# An antibody Fv against a Microbacterium helix-turn-helix domain

The site on this HTH cro/C1-type domain-containing protein from Microbacterium poses a problem of mixed chemistry. Aspartates crowd together along short helices and loops, with basic side chains and small nonpolar patches among them. A binder must accommodate both signs of charge within a short distance and compensate for the water it strips from them.

Target sequence: MADAVRSALAASGHTERWLAARASLDRDDLRDKLALRTDFTVTDLADIAVALGIPIASLFPQSSGDVSRASDHQR

Starting Fv: VH: QVQLVQSGAEVKKPGASVKVSCKASGYTFTDYYSHWVRQAPGQGLEWMGYIYAKDGKTEYNQKFKDRVTMTRDTSTSTVYMELSSLRSEDTAVYYCARGFFSKFSFRYWGQGTLVTVSS VL: DVVMTQSPLSLPVTLGQPASISCRSSQSLLFFLGLNRVHWFQQRPGQSPRRLIYKNSNRSSGVPDRFSGSGSGTDFTLKISRVEAEDVGVYYCSQNLENTSTFGGGTKVEIK

Folding the sequences together gives this model.
């Protein structure tokens, strides 16, 4: 989840400060989640998705065996 | 690292005023809200109000609205809470706490300031 | 204003056993974006309050996973799955609907 959030934030061009404000998170609380010190909850992902204007489903991680890596990986 | 360091204990007589300070460090002071929360001996926590450091706008608990004034000095990164017309029931530990745009995150707290009001 | 009613007032527990603290709000705290949520605080004897849980179920950094928060609407719960000696103290819930904040009356956790 943290990777999906980082990727979505990077694509948006917004700062972590901006996202924390819009998602009703303390700036240091968001930083903790992005640094993998704490987890994202479903409520966090909902708030972030609304803030970024994206579907919440896009914030759920792909499987660890990623299909794109897997299609190349059958070596 | 974020720190909130409060002024020392105060002893006051009824009818006086007290002004407690809270000096912030480790963050961009003007980006945050500062709250005051008090705790009478053996009692629970009571939110008194907040001030936004950038513009000095305040919101007060209606219980204290006529007696409390919160101010800040951005050059020293310090917030103040002044409580006037003190009564014995104002005896409490007064805490400052930090908020963000969510306002009420309360992630960081000062060490507390005991204010004793006695005749 | 929103009133937060905590129960029980005092909670004696046996070490290693679960504990559950209830907080009830006088209004629904379900809120769209911008997002008044229940928070939970621990105050150990002689210390400042420490935030444990924010926005219903988020553990603060450094808080053990034996602490969990849940609930919605008007009913909220803090659970300690296995009480440790260091968990002695007073626990408070809070809410922040309408640009104000109120705390529950507190629940004193003590070892029996």
């Amino acid at each position: 989840m943290a990777d999906a959030v980082r990727s979505a934030l990077a694509a948006s061009g917004h700062t972590e400060r901006w996202l924390a404000a819009r998602a009703s998170l303390d700036r240091d609380d968001l930083r903790d989640k992005l640094a993998l010190r704490t987890d994202f909850t479903v409520t966090d992902l909902a708030d972030i998705a609304v803030a970024l204007g994206i579907p919440i489903a896009s914030l759920f991680p792909q499987s660890s065996g990623d299909v794109s890596r897997a299609s190349d990986h059958q070596r | 690292q974020v720190q909130l360091v409060q002024s020392g204990a105060e002893v006051k007589k009824p009818g006086a005023s007290v002004k407690v300070s809270c000096k912030a460090s480790g963050y961009t002071f003007t980006d945050y809200y500062s709250h005051w929360v008090r705790q009478a001996p053996g009692q629970g926590l009571e939110w008194m109000g907040y001030i936004y450091a950038k513009d000095g706008k305040t919101e007060y608990n209606q219980k204290f609205k006529d007696r409390v004034t919160m101010t800040r000095d951005t050059s020293t990164s310090t917030v103040y809470m002044e409580l006037s017309s003190l009564r014995s029931e104002d005896t409490a530990v007064y805490y400052c706490a930090r908020g963000f745009f969510s306002k009420f995150s309360f992630r960081y707290w000062g060490q507390g300031t005991l204010v004793t009001v006695s005749s | 204003d929103v009133v937060m009613t905590q129960s029980p007032l005092s909670l004696p527990v046996t070490l290693g056993q679960p504990a559950s603290i209830s907080c009830r709000s006088s209004q629904s705290l379900l809120f769209f974006l911008g997002l008044n949520r229940v928070h939970w605080f621990q105050q150990r004897p002689g210390q400042s309050p420490r935030r444990l849980i924010y926005k219903n179920s988020n553990r603060s950094s450094g808080v053990p996973d034996r602490f969990s928060g849940s609930g919605s609407g008007t009913d909220f719960t803090l659970k300690i799955s296995r009480v440790e000696a260091e968990d002695v103290g007073v626990y408070y819930c809070s809410q922040n609907l309408e640009n104000t904040s109120t705390f529950g009356g507190g629940t004193k956790v003590e070892i029996k």

All structures and effects on binding described here are computed estimates, and none has been measured. Antibody residues are marked HC (heavy chain) or LC (light chain), and unmarked residues belong to the target. Numbering is sequential along each chain. Each trial is compared with the parent sequence, meaning the best design up to that point.

In the starting model, HC R98 forms salt bridges with D26 and D28, HC R107 with D29 and D32, and LC R51 with D29. LC K55 pairs with D44 and D47, while HC D31 meets R17 and R27. HC F100 lies across A20, A21, D26 and R27.

## The heavy chain and the stretch from A20 to D32

Trial 1 makes the edit HC Y108D, and the predicted loss is large. The tyrosine, in CDR-H3, hydrogen-bonds to D28, whereas the aspartate variant cannot be placed on the target with confidence. A likely reason is that a hydrogen-bond donor gives way to a negative charge beside an acidic cluster. The tyrosine stays.

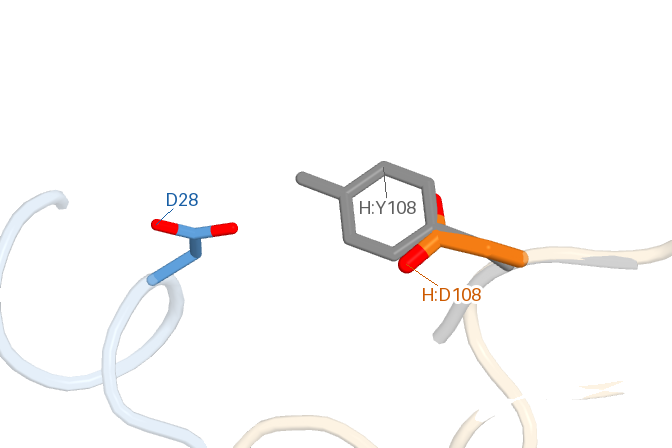
HC Y108D is overlaid on the parent pose beside D28, with the old side chain in gray, the new one in orange and target residues in blue. In every panel, a dashed line is a polar contact in that particular model; the text follows the consensus of the predictions, so the two can differ.

Trial 2 introduces HC Y32G, and the modelled interface deteriorates. This CDR-H1 tyrosine only grazes R27, and glycine makes no lasting contact. The larger changes occur in CDR-H3. HC R98 loses its salt bridges with D26 and D28, and HC F100 leaves A20, although it gains a backbone hydrogen bond with D26 and HC F101 reaches R27. A side chain at HC 32 may therefore help to position the neighbouring loop. The edit is dropped.

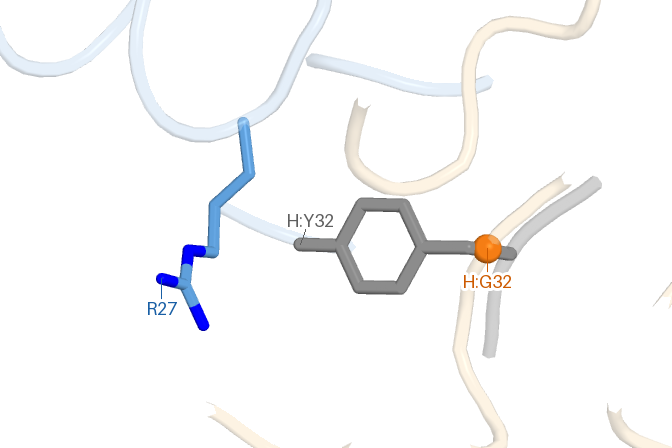
HC Y32G is shown with target R27.

In trial 3, HC Y32E and HC S102G together leave predicted binding about the same. Glutamate brushes R27 as the tyrosine does, without forming a salt bridge. Glycine gives up the serine's contact with S24, and LC K55 gains one with L25. HC R98 keeps its partners this time, suggesting that HC 32 need not be aromatic, though the paired edits could mask each other. The parent sequence is unchanged.

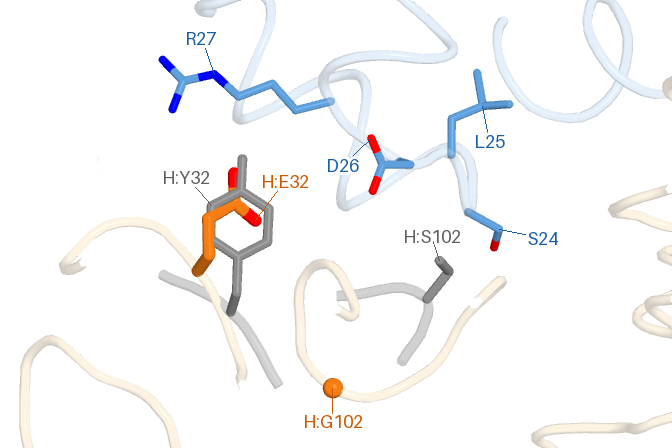
HC Y32E and HC S102G are shown near S24, L25, D26 and R27.

HC F100E, the edit in trial 4, is predicted to impair binding. Glutamate stays against D26 and R27, adding a salt bridge to R27 and a hydrogen bond to its backbone. However, it abandons A20 and A21 and brings negative charge close to D26. The new polar bonds apparently cannot make up for that repulsion and the uncovered alanines, and phenylalanine is retained.

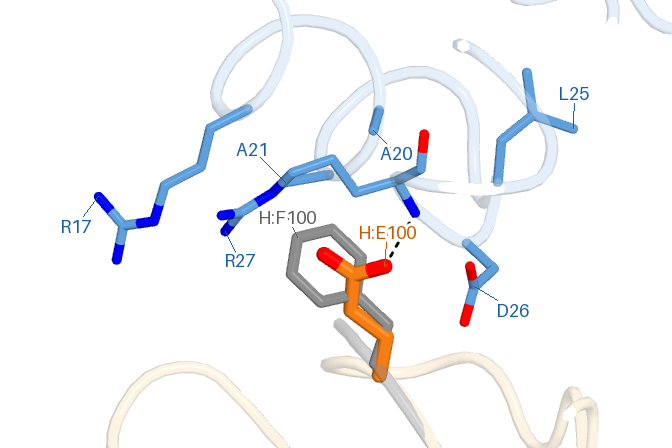
HC F100E is shown among R17, A20, A21, D26 and R27.

Trial 5 combines HC R107G with LC S61D, a pair expected to hurt severely. In the parent sequence, the arginine rests against D28, hydrogen-bonds to its backbone and pairs with D29 and D32. The CDR-L2 serine only skims D32, R37 and T38. The variant has no reliable binding arrangement. Removing a positive charge and adding a negative one near the same aspartates is a plausible cause, but the two effects cannot be separated here. Neither edit is kept.

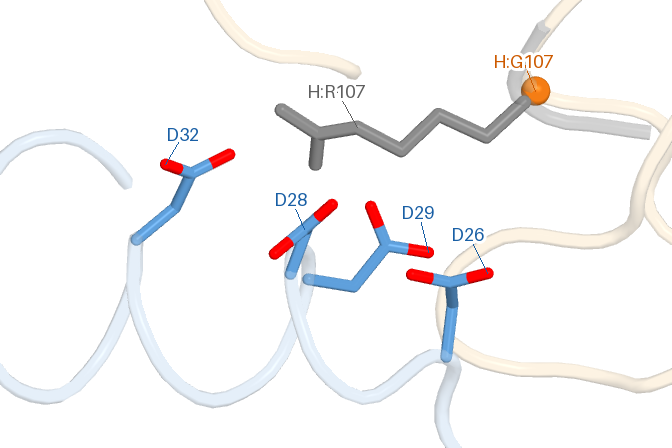
HC R107G is overlaid on the parent pose near D26, D28, D29 and D32.

## The loops at S24 and R37 and the aspartates between them

With HC K103H in trial 6, the modelled interface improves. The lysine has no persistent partner on the target, whereas histidine settles against S24 and L25 and hydrogen-bonds to the S24 backbone. LC K55 also reaches L25, while LC L35 slips off D47. A compact ring with polar nitrogens probably suits this exposed loop backbone better than a long, flexible lysine. The edit enters the parent sequence.

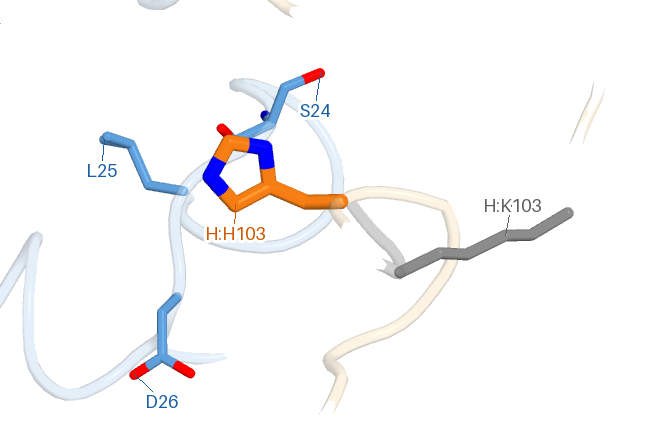
HC K103H is shown with S24, L25 and D26.

Trial 7 pairs HC Y108H with LC S61D and gives a predicted loss. Histidine preserves the hydrogen bond to D28 but lacks the tyrosine's close fit against that residue. The aspartate at LC 61 contacts D32 and R37, forming a salt bridge with R37 at the price of like charge near D32. Either edit could be responsible, and both are discarded. Because this variant still has a defined pose, suspicion in trial 5 shifts toward HC R107G.

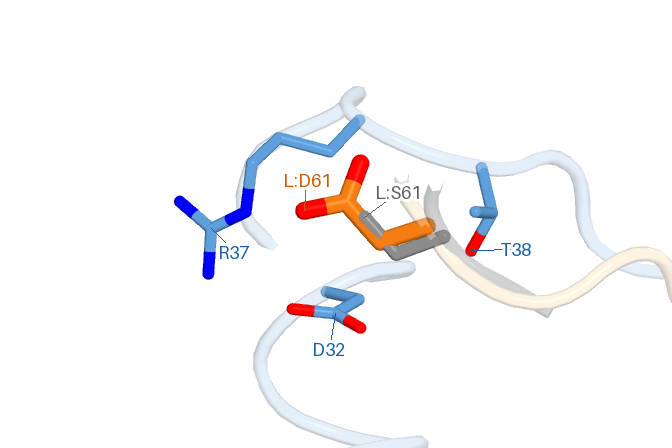
LC S61D is shown with target D32, R37 and T38.

Trial 8 tests HC D31S with HC R107S, and these are predicted to impair binding greatly. Serine can reproduce neither the aspartate's salt bridges to R17 and R27 nor the arginine's to D29 and D32, and no dependable pose emerges. Both variants lacking HC R107 thus behave alike, which points to its importance, although it is never edited alone. Both original residues remain.

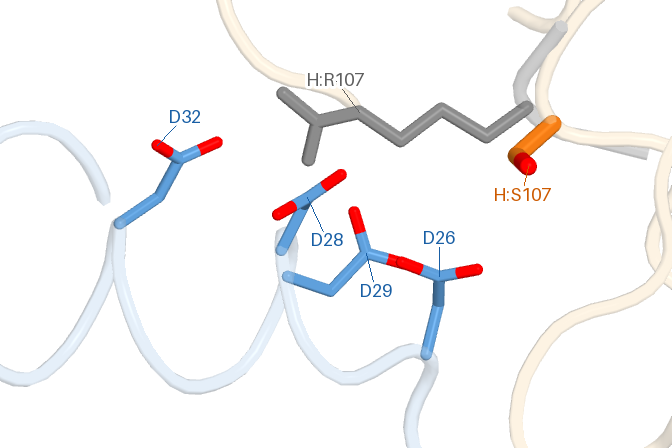
HC R107S is overlaid on the parent pose beside D26, D28, D29 and D32.

In trial 9, the CDR-L2 edits LC N56V and LC S61I bring a predicted gain. Neither asparagine nor valine at LC 56 holds a contact with the target. At LC 61, the serine's glancing approach to D32 and T38 becomes firm contact between isoleucine and R37 and T38. Elsewhere, LC L35 returns to D47 and LC R37 hydrogen-bonds to S24, while LC K55 no longer leans on S24. Isoleucine may cover the nonpolar parts of the arginine and threonine without adding charge near D32, but an indirect contribution from valine is also possible. Both edits are carried forward.

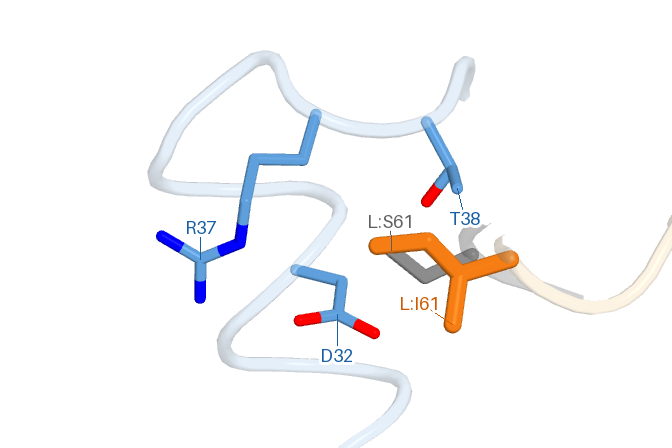
LC S61I is shown with target D32, R37 and T38.

## The helix face at R17, A20 and A21

Trial 10 makes HC F100L and LC S101A, which together are expected to hurt. Leucine still covers A20 and A21 but does not extend to D26 and R27. HC D31 loses its salt bridge to R27, and HC R107 gains contact with D26. LC 101, in CDR-L3, has no stable target contact as serine or alanine. The reduced coverage at HC 100 is the more evident explanation, though it is not isolated. The pair is set aside.

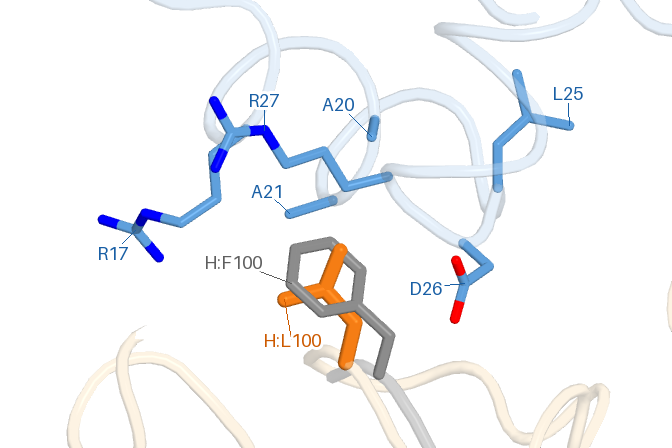
HC F100L is shown among R17, A20, A21, D26 and R27.

The edit in trial 11, HC F101D, is predicted to improve binding. Phenylalanine here touches R17 and A21, whereas aspartate touches only A21, and LC K55 regains its contact with S24. Negative charge might be welcome in the vicinity of R17, but no salt bridge appears, and the contacts do not really explain the gain. The aspartate joins the parent sequence.

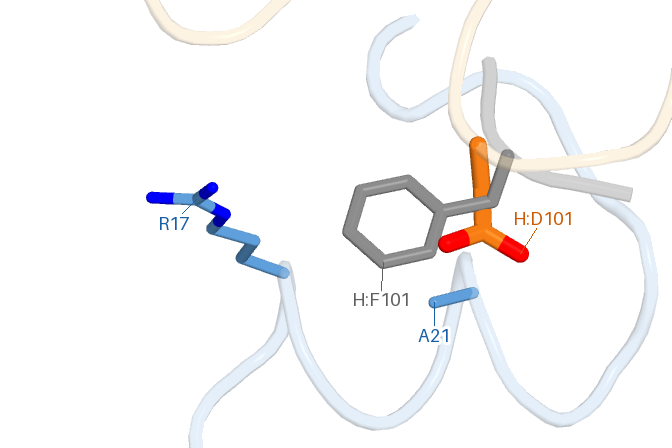
HC F101D is shown with R17 and A21.

When trial 12 introduces HC F100I, the modelled interface deteriorates sharply. The phenylalanine now spans R17, A20, A21, D26 and R27, and isoleucine retains only R27. HC R107 again picks up D26. Since this is a single edit, it shows that hydrophobic character alone is insufficient in the model. A short, beta-branched side chain presumably cannot bridge the surface covered by the flat ring. Phenylalanine stays.

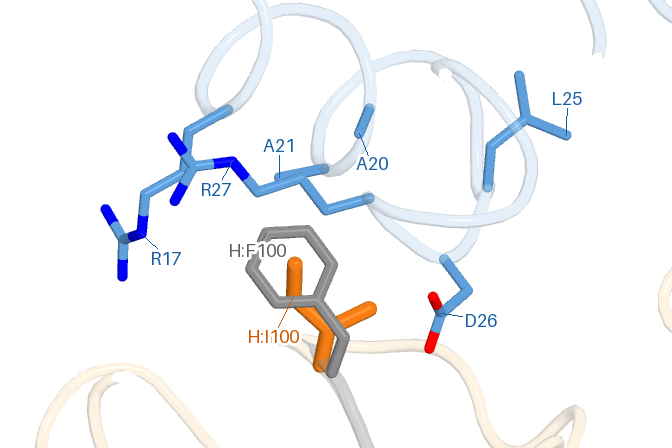
HC F100I is shown among R17, A20, A21, D26 and R27.

## Contacts near D47 and along the R17 helix

Trial 13 makes LC L35F, with no appreciable change in predicted binding. The CDR-L1 leucine rests against D47, while phenylalanine only brushes T43 and D47. The larger ring seems to find no additional surface to cover, and the parent sequence keeps leucine.

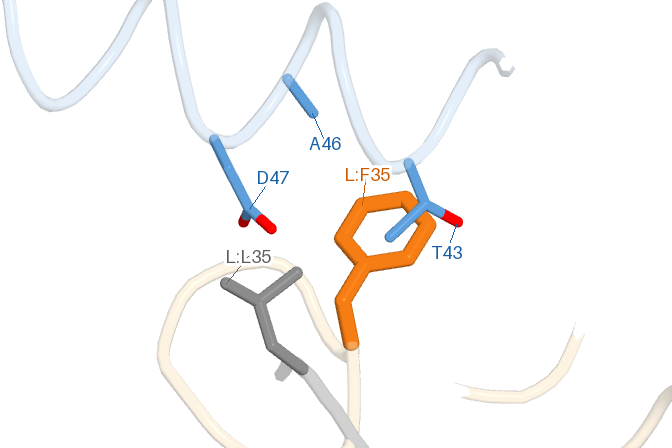
LC L35F is shown with T43, A46 and D47.

Trial 14 couples HC F100H with the reversion LC I61S, and a large predicted loss follows. Histidine touches A21 and D26 and hydrogen-bonds to the L25 backbone, but gives up R17, A20 and R27. Serine only skims D32, R37 and T38. HC H103 gains a hydrogen bond to the S24 backbone, yet HC Y32 leaves R27, LC L33 leaves V50 and LC L35 leaves D47. The fit appears to loosen across both chains, and the loss cannot be assigned to either edit alone. Neither is adopted.

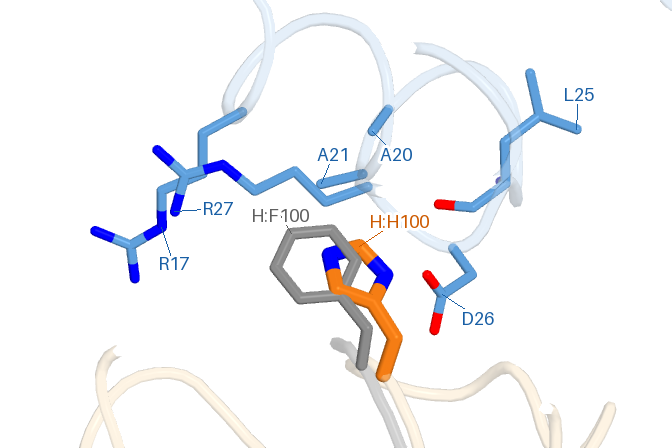
HC F100H is shown with R17, A20, A21, L25, D26 and R27.

HC Y52D, in trial 15, is expected to make little difference. The CDR-H2 tyrosine is only marginally in contact with R17, and aspartate makes no sustained contact at all. LC L35 also loses D47. An opposite charge in the neighbourhood evidently does not guarantee a salt bridge, and the edit is not retained.

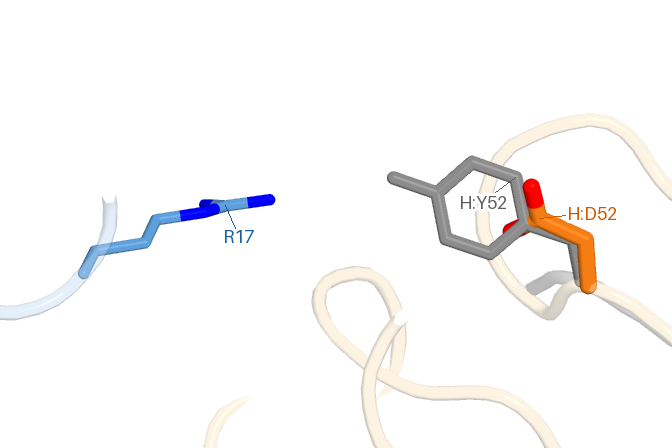
HC Y52D is shown with R17.

In trial 16, LC L35K leaves the modelled interface about as good as before. Lysine does not pair with D47, which the leucine touches, and instead passes lightly by R22 and S24. Together with trial 13, this suggests that the contact at LC 35 contributes little. Leucine remains.

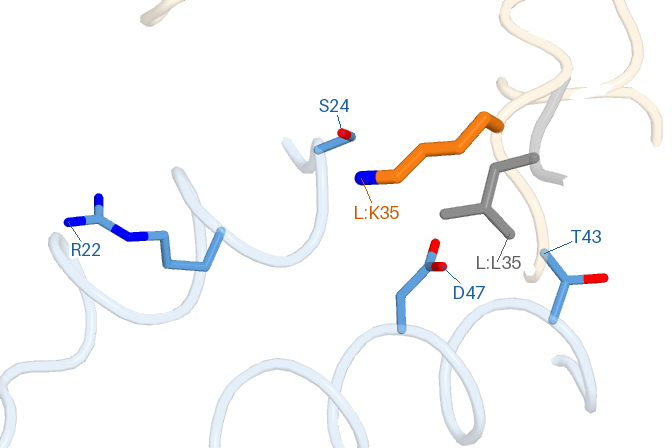
LC L35K is shown with R22, S24, T43 and D47.

## The resulting interface

The best design overall is the one from trial 11, carrying HC F101D, HC K103H, LC N56V and LC S61I. Its modelled interface is confidently placed and represents a large predicted gain over the starting Fv.

Final Fv: VH: QVQLVQSGAEVKKPGASVKVSCKASGYTFTDYYSHWVRQAPGQGLEWMGYIYAKDGKTEYNQKFKDRVTMTRDTSTSTVYMELSSLRSEDTAVYYCARGFDSHFSFRYWGQGTLVTVSS VL: DVVMTQSPLSLPVTLGQPASISCRSSQSLLFFLGLNRVHWFQQRPGQSPRRLIYKVSNRSIGVPDRFSGSGSGTDFTLKISRVEAEDVGVYYCSQNLENTSTFGGGTKVEIK

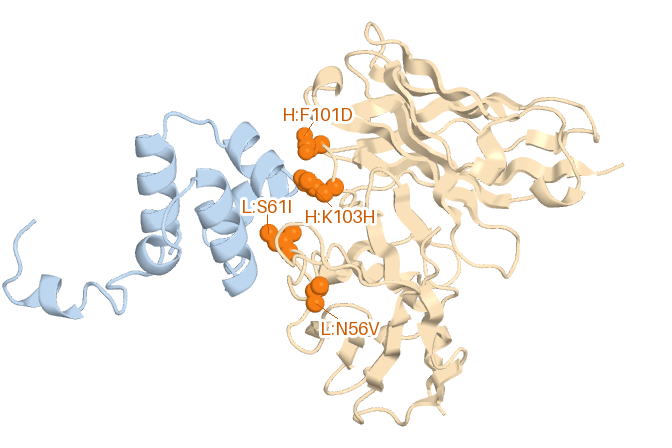
The final complex is shown with the target in pale blue, the binder in pale orange and the side chains that differ from the start as orange spheres.

## What the target wants from a binder

The predictions favor positive charges and hydrogen-bond donors facing the aspartates. HC R98 and HC R107 serve D26, D28, D29 and D32, and tyrosine is the best residue tried at HC 108, against D28. LC R51 at D29, LC K55 at D44 and D47, and HC D31 at R17 and R27 extend the charge pairing, though their individual contributions are untested.

They also favor a broad nonpolar ring at HC 100, where every variant lacking phenylalanine fares worse, and histidine at HC 103 against S24 and L25. Isoleucine at LC 61, beside R37 and T38, is favored in combination with LC V56. Aspartate is preferred to phenylalanine at HC 101, for reasons that remain unclear. LC 35 and HC 52 tolerate the replacements tried.

The changes to avoid, on these predictions, are adding acidic side chains beside D26, D28 or D32, removing HC R107, reducing HC 32 to glycine, and trading the coverage of HC F100 for a salt bridge or hydrogen bond.